# Tuning a nanobody against HesB, one mutation at a time

The target is the Fe-S cluster assembly protein HesB from a Streptosporangiales bacterium, or possibly one domain of it: MLALTDNAVSVIRQLASTTETPETTGVRIATSDEETLSLALAPEATDGDQVVENQGARVYLAGDAATLLNDRTLDAAVEEDGSVQFFVAPDAPETPQEG

The starting binder is a nanobody (VHH) of 126 residues: QVQLVESGGGLVQAGGSLRLSCAASGNIYNINEMGWYRQTPGSQRELVATIRWGSDYGAGNTNYVDSVKGRFTISGDNAKNTVYLQMSSLKPEDTAVYYCNLTQGGTKYYIGSFYWGQGTQVTVSS

The predicted pose of the binder on its target:
């Protein structure tokens, strides 16, 4: 199951709070291609989604994304302009791998 | 970093039309979706319309909130990383700040990103 860092929890809750349904809005992750993911705010889970909830933050994982992200940790960072980056934390955030 | 620049807002009479544009620049490699949201003071930001591109093709790539269906049309120019919102039959309740949004997908390590523009004011007078 995907884990969420405290940063990811905070960011997801903040994003959801800007919607009409903050209690059920989450970040939905799905696959676009074999190696490419898609990312969106979703007001609720879609049938067959895996639901990850931690402290009011919700992540909805479509089937293939749930498999790819199993046992990983989702982290997030917020830019000064309010833009958000989501990434897999390594076991620790040691270094971003190049390649 | 991706920057979004909205344009085309302004003051218009009810029943009139406006065309919003949003151009994306910077580190663009895999746009998943672009769209328009709107917000009035004291309210939450509301989805208006989205358009997906990338590996998905065809007319089914757009989505609209019910209150704008038939009146607003979202379109994009993938070669220019630009999205447009053609707004017609405007009503006073369409008055809001309109924000461009860009979602960029990634890999299993760099999952993706949400980017927001600064917003452009649309005011519809009766």
């Amino acid at each position: 199951m995907l884990a969420l860092t405290d940063n990811a929890v905070s960011v997801i809750r903040q994003l959801a709070s800007t919607t009409e349904t903050p209690e059920t809005t989450g970040v939905r992750i799905a696959t676009s291609d074999e190696e490419t993911l898609s990312l969106a705010l979703a007001p609720e889970a879609t049938d067959g989604d895996q639901v990850v909830e931690n402290q009011g933050a919700r992540v909805y994982l479509a089937g293939d994304a749930a498999t790819l992200l199993n046992d990983r940790t989702l982290d997030a960072a917020v830019e000064e302009d309010g833009s958000v980056q989501f990434f897999v934390a390594p076991d620790a955030p040691e270094t971003p791998q190049e390649g | 970093q991706v920057q979004l620049v909205e344009s085309g807002g302004g003051l218009v009479q009810a029943g009139g039309s406006l065309r919003l544009s949003c151009a994306a620049s910077g580190n663009i490699y895999n746009i998943n979706e672009m769209g328009w949201y709107r917000q009035t003071p004291g309210s939450q930001r509301e989805l208006v319309a989205t358009i997906r591109w990338g590996s998905d093709y065809g007319a089914g790539n757009t989505n609209y909130v019910d209150s704008v269906k038939g009146r607003f049309t979202i379109s994009g120019d993938n070669a220019k990383n630009t999205v447009y919102l053609q707004m017609s039959s405007l009503k006073p309740e369409d008055t809001a700040v309109y924000y461009c949004n860009l979602t960029q997908g990634g890999t299993k390590y760099y999952i993706g990103s949400f980017y927001w523009g600064q917003g452009t004011q649309v005011t519809v007078s009766s």

Numbering runs sequentially along each chain and follows no antibody scheme.

## The site

In the starting model, the binder's CDR3 loop runs along a target strand, making backbone hydrogen bonds with V84, F86 and V88. Its side chains reach a hydrophobic target surface that includes L37, L39, L41 and F86. CDR1 meets target S38 and L39, while the framework touches a helix at target T18.

All structures here are computed, as is every verdict on binding, and none is measured. Each trial makes one mutation in the parent, meaning the best design so far.

## Trial 1: S113P

Binder S113, in CDR3, rests against target Q85. With proline in its place, the modelled interface deteriorates sharply, and the mutation is dropped. No reliable bound arrangement emerges. The flanking binder residues both hydrogen-bond to the target strand, so proline's constrained backbone probably disrupts that pairing.

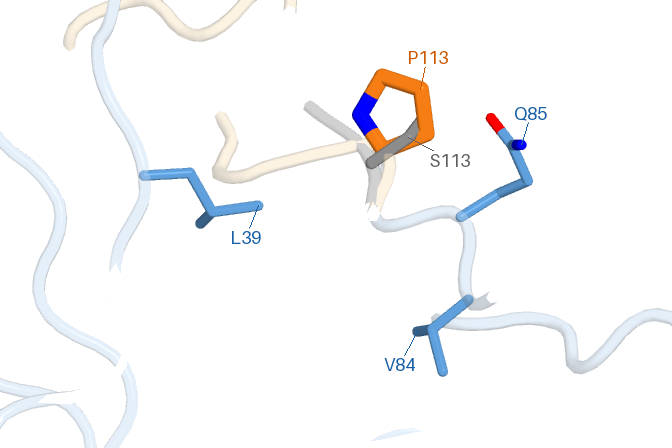
S113P laid onto the parent's pose, with the old side chain in gray, the new one in orange, and target L39, V84 and Q85 in blue. Only one of the repeated predictions is pictured each time, with dashes for its possible hydrogen bonds; the text goes by what most predictions agree on, which may be fewer bonds.

## Trial 2: S113Y

The same serine beside target Q85 now becomes tyrosine. Computed binding goes up, and S113Y joins the parent. The tyrosine both lies against Q85 and hydrogen-bonds to it, suggesting that a polar side chain with more reach suits this spot. The binder's framework may contribute too: Y37 and L47 gain contacts with target T18, V65 meets target E20, and E46 no longer sits near that like charge.

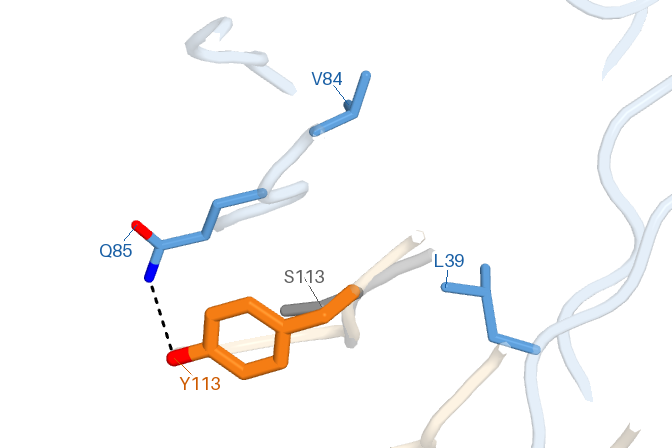
S113Y with target L39, V84 and Q85.

## Trial 3: G106P

Proline replaces G106, a CDR3 residue whose backbone hydrogen-bonds to that of target L37. This is computed to be highly unfavorable, so glycine stays. The binder can no longer be placed with confidence. Proline lacks an amide hydrogen and cannot adopt many of glycine's conformations, and either limitation could spoil this part of the loop.

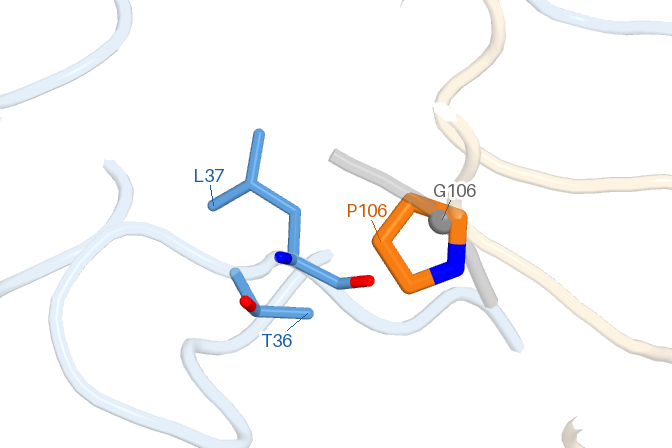
G106P with target T36 and L37.

## Trial 4: Q104I

Q104 in CDR3 only grazes target L39. Changing it to isoleucine is predicted to diminish binding greatly, and the parent stands. The isoleucine makes equally little contact, while binder Y37 and L47 lose their hold on target T18. The local contacts don't explain the drop, though a branched side chain might alter the loop's shape.

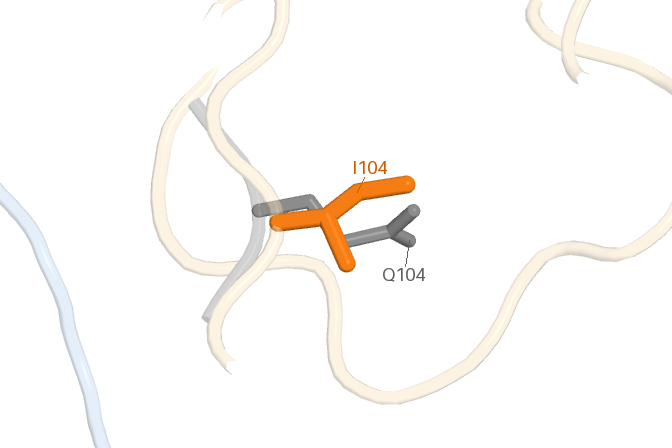
Q104I, with no target residue close enough to be drawn.

## Trial 5: Y113F

Phenylalanine removes the hydroxyl from binder Y113, which touches and hydrogen-bonds to target Q85. Computed binding goes down, and tyrosine is retained. The ring still meets Q85, but the hydrogen bond is gone, as is a contact between binder N30 and target T36. A polar group appears useful at this position.

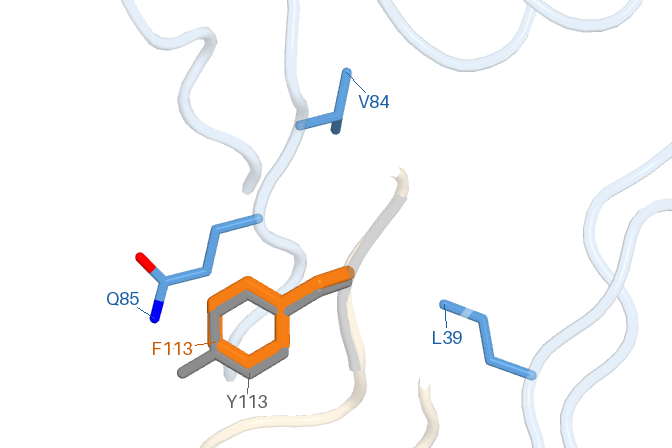
Y113F with target L39, V84 and Q85.

## Trial 6: F114E

F114 in CDR3 nestles among target L15, L39, A40, L41 and F86, with its backbone bonded to target V84. Glutamate here makes the modelled interface deteriorate severely and is not kept. The prediction finds no dependable pose, probably because burying a charge among hydrophobic side chains is so costly.

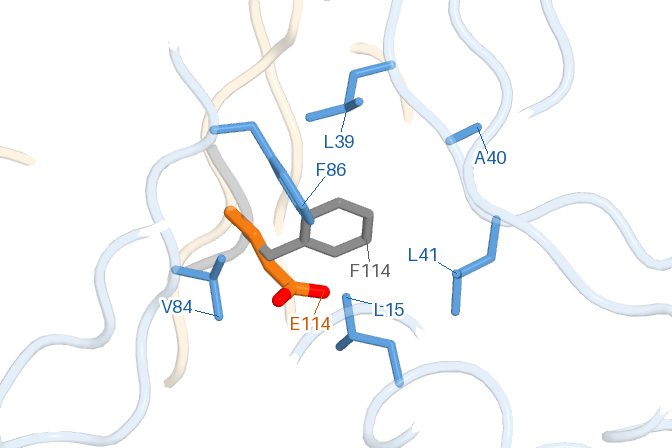
F114E laid onto the parent's pose, with target L15, L39, A40, L41, V84 and F86.

## Trial 7: T103V

Binder T103, in CDR3, leans on target L39, and valine swaps its hydroxyl for a methyl group. The modelled interface improves, so the parent now carries T103V alongside S113Y. Valine keeps the L39 contact, and binder K108 gains one with target L68. The likely reason is that a nonpolar group of nearly the same shape makes a better neighbor for leucine.

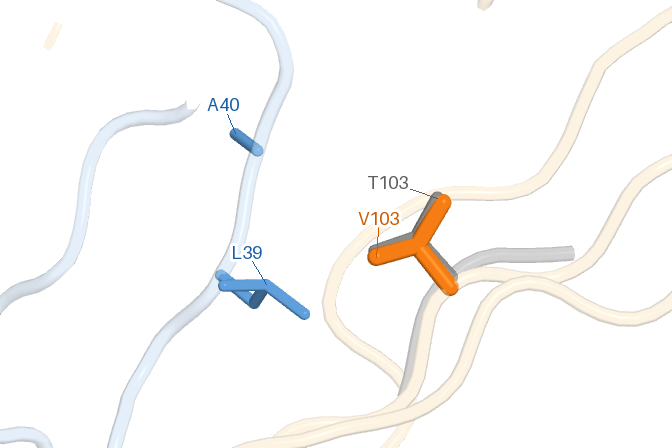
T103V with target L39 and A40.

## Trial 8: N32Y

In CDR1, N32 touches target S38 and L39 and hydrogen-bonds to the L39 backbone. With tyrosine there, computed binding falls steeply, and asparagine remains. The model settles on no trustworthy arrangement. A bulky ring probably cannot fit where the short amide meets the target backbone.

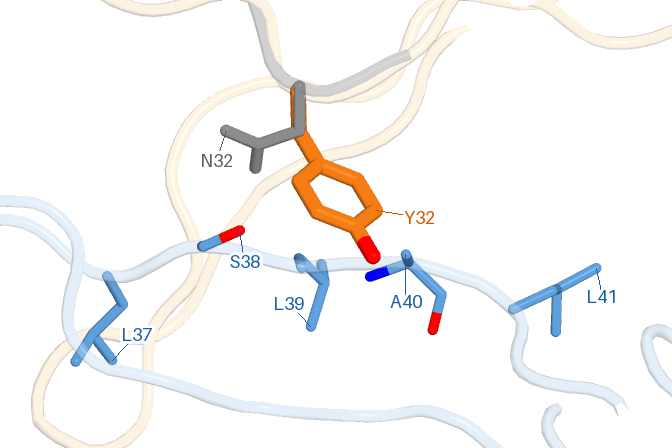
N32Y laid onto the parent's pose, with target residues L37 through L41.

## Trial 9: Y57K

Y57 in CDR2, which has no consistent contact with the target, becomes lysine. Computed binding is essentially unchanged, and the mutation is not carried forward. Lysine finds no steady partner either, although binder R52 now reaches target A40. Position 57 seems to lie outside the working interface.

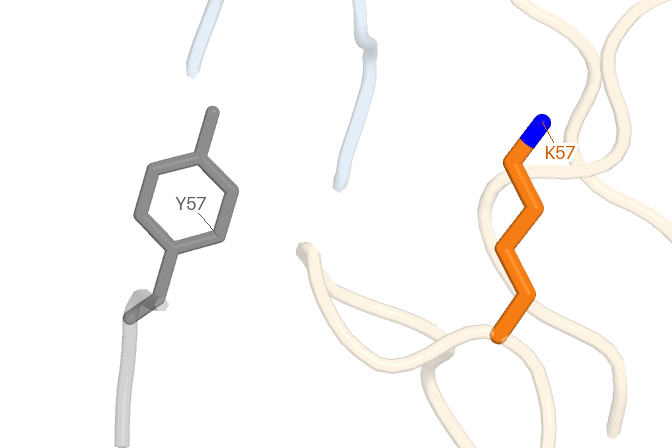
Y57K, with the parent laid onto the variant's pose and no target residue close enough to be drawn.

## Trial 10: Y109L

Y109 in CDR3 pairs through its backbone with target V88. Substituting leucine is computed to be strongly unfavorable, leaving the parent as it is. The backbone bond survives, but the framework loses hydrogen bonds from Q44 to target S17 and from L47 to target T18. The tyrosine may help set the binder's orientation, although its own contacts don't show how.

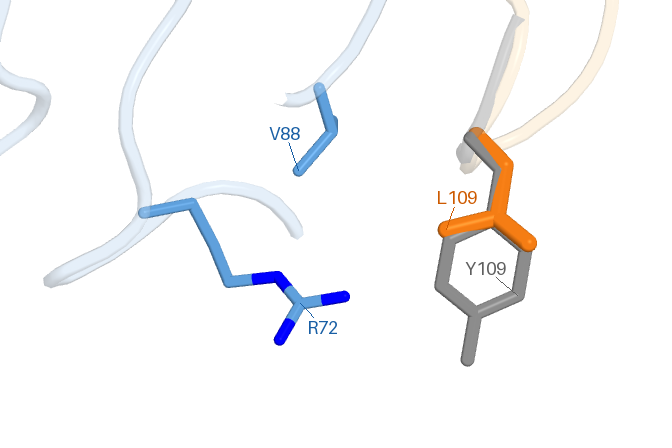
Y109L with target R72 and V88.

## Trial 11: F114M

Methionine replaces binder F114, whose ring in this parent contacts target L15, L39, L41 and F86. The mutation is predicted to diminish binding and is set aside. Methionine preserves the backbone bond to target V84, but its side chain holds on to L15 alone. Binder W116 also loses a hydrogen bond to target S83. A flexible hydrophobic chain apparently fills this pocket less well than a broad ring.

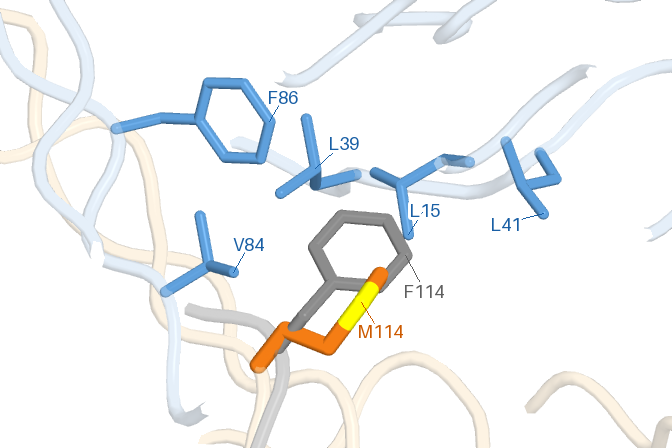
F114M with target L15, L39, L41, V84 and F86.

## Trial 12: Y110W

Y110 in CDR3 brushes lightly past target Q85, F86 and F87. When it grows to tryptophan, the modelled interface deteriorates badly, so tyrosine stays. Yet the larger ring makes firmer contact with Q85 and F87. The contacts don't account for the loss; perhaps the extra bulk strains the neighboring backbone pairing.

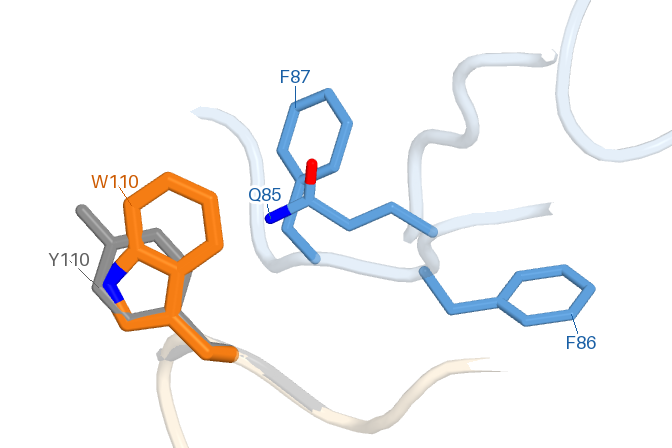
Y110W with target Q85, F86 and F87.

## Trial 13: F114Y

Tyrosine adds a hydroxyl to binder F114, in the pocket lined by target L15, L39, L41 and F86. Computed binding goes far down, and the parent keeps phenylalanine. The new residue retains L15, F86 and the backbone bond to target V84, but loses L39 and L41. Binder Y37 and L47 also let go of target T18, and binder E46 again approaches the like charge of target E20. The pocket probably accommodates neither the hydroxyl's polarity nor its added length.

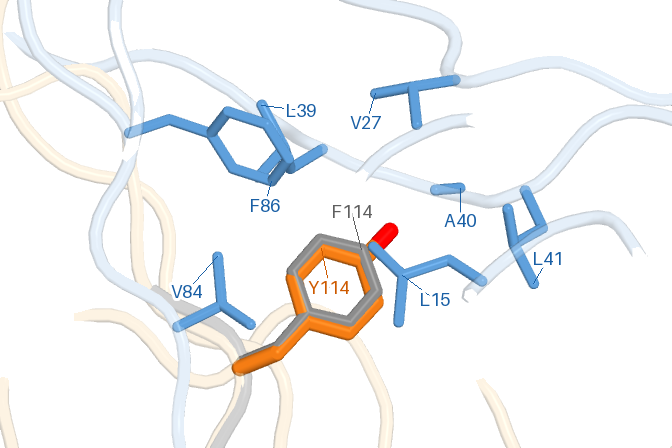
F114Y with target L15, V27, L39, A40, L41, V84 and F86.

## Trial 14: N32R

Binder N32, which sits against target S38 and L39 and bonds to the latter's backbone, now becomes arginine. This is computed to be very unfavorable and is discarded. Arginine touches only S38, and the hydrogen bond disappears. Binder N30 also loses its bond to target L37, and binder I111 its contact with target L69. As with tyrosine, the side chain seems too large to take over the amide's role.

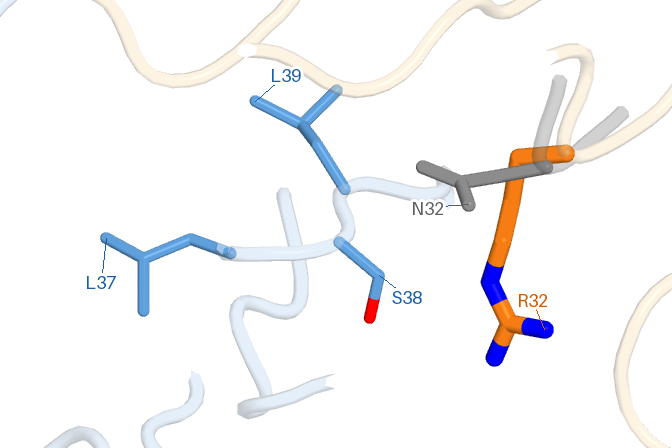
N32R with target L37, S38 and L39.

## Trial 15: I111A

I111 in CDR3 reaches into a cluster of target residues: I29, L37, L69, L74, F86, F87 and V88. Trimming it to alanine is predicted to diminish binding drastically, so isoleucine remains. Alanine keeps the backbone bond to F86 and touches only that residue, presumably leaving a hydrophobic cavity unfilled. New contacts from binder Y57 to target A40 and binder Y110 to target F87 do not compensate.

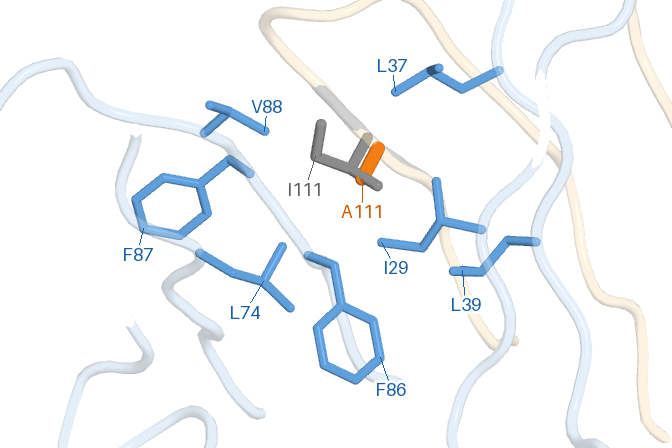
I111A with target I29, L37, L39, L74, F86, F87 and V88.

## Trial 16: E33W

E33 in CDR1 only skims target A40 and L41. Replacing it with tryptophan is predicted to boost binding, and E33W enters the parent. The new ring settles against A40. Trading a charge for a broad, largely nonpolar surface plausibly suits this hydrophobic edge of the site.

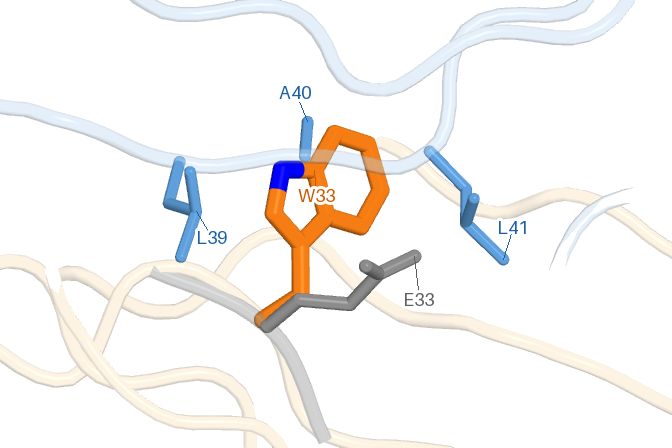
E33W with target L39, A40 and L41.

## Trial 17: Y110F

Binder Y110, in glancing contact with target Q85, F86 and F87, becomes phenylalanine. Computed binding holds about level, and the parent is unchanged. The ring makes the same faint contacts. Taken with the tryptophan result, this suggests that ring size matters more here than the hydroxyl.

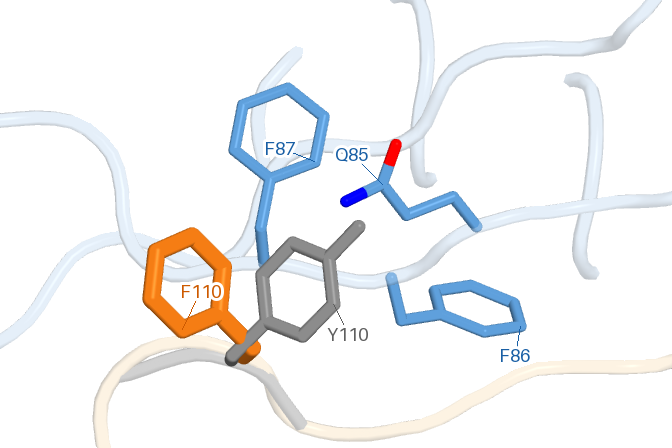
Y110F with target Q85, F86 and F87.

## Trial 18: Y113N

In the current parent, binder Y113 lies against target Q85 without its earlier hydrogen bond. Asparagine leaves the modelled interface about as good as before and is not adopted. It keeps the Q85 contact and adds a hydrogen bond to the backbone of target V84. That bond may make up for the lost ring, which would fit a preference for polar side chains longer than serine.

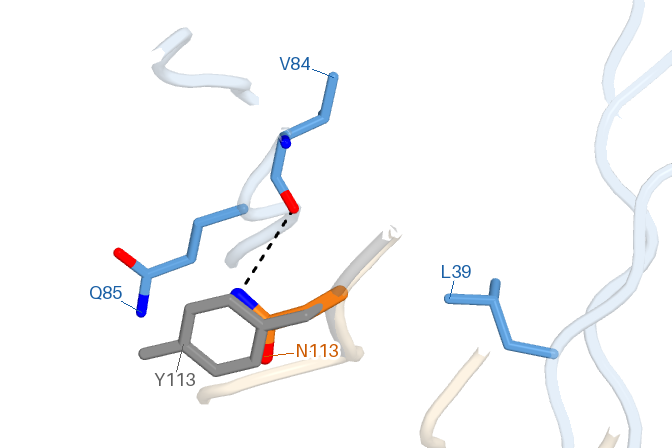
Y113N with target L39, V84 and Q85.

## The resulting design: E33W, T103V and S113Y

The best design carries these three mutations, and its predicted binding is far better than that of the start, with a confidently modelled interface.

Its sequence is: QVQLVESGGGLVQAGGSLRLSCAASGNIYNINWMGWYRQTPGSQRELVATIRWGSDYGAGNTNYVDSVKGRFTISGDNAKNTVYLQMSSLKPEDTAVYYCNLVQGGTKYYIGYFYWGQGTQVTVSS

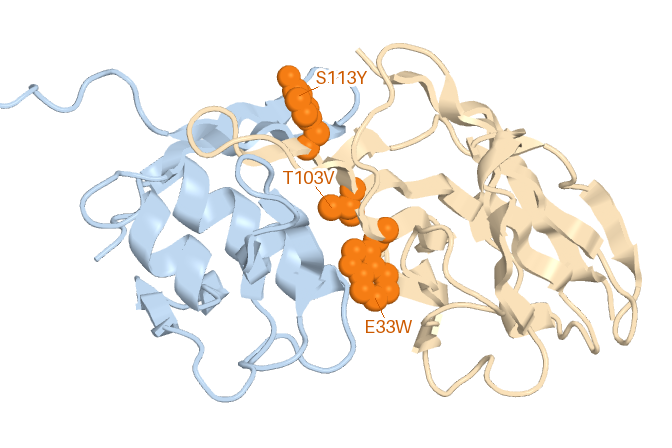
The whole final complex, with the target in pale blue, the binder in pale orange, and the side chains changed by E33W, T103V and S113Y as orange spheres.

## What this target wants from a binder

The predictions favor a CDR3 that pairs its backbone with target V84, F86 and V88 and supplies two hydrophobic anchors. Binder I111 offers a large aliphatic side chain to the cluster around target I29, L37 and L74. Binder F114 offers a plain aromatic ring to target L15, L39, L41 and F86, where methionine does worse and tyrosine or glutamate far worse.

Around those anchors, the models prefer nonpolar contacts from binder V103 to target L39 and from binder W33 to target A40. Binder position 113 does well with tyrosine or asparagine beside target Q85, and position 110 accepts tyrosine or phenylalanine. At binder position 32, the favored residue is a compact asparagine that bonds to the target backbone.

The predictions argue against proline at binder positions 106 and 113, bulky residues at 32, tryptophan at 110 and alanine at 111. They also favor keeping binder Q104 and Y109, whose replacements fare poorly even though neither side chain makes much contact with the target.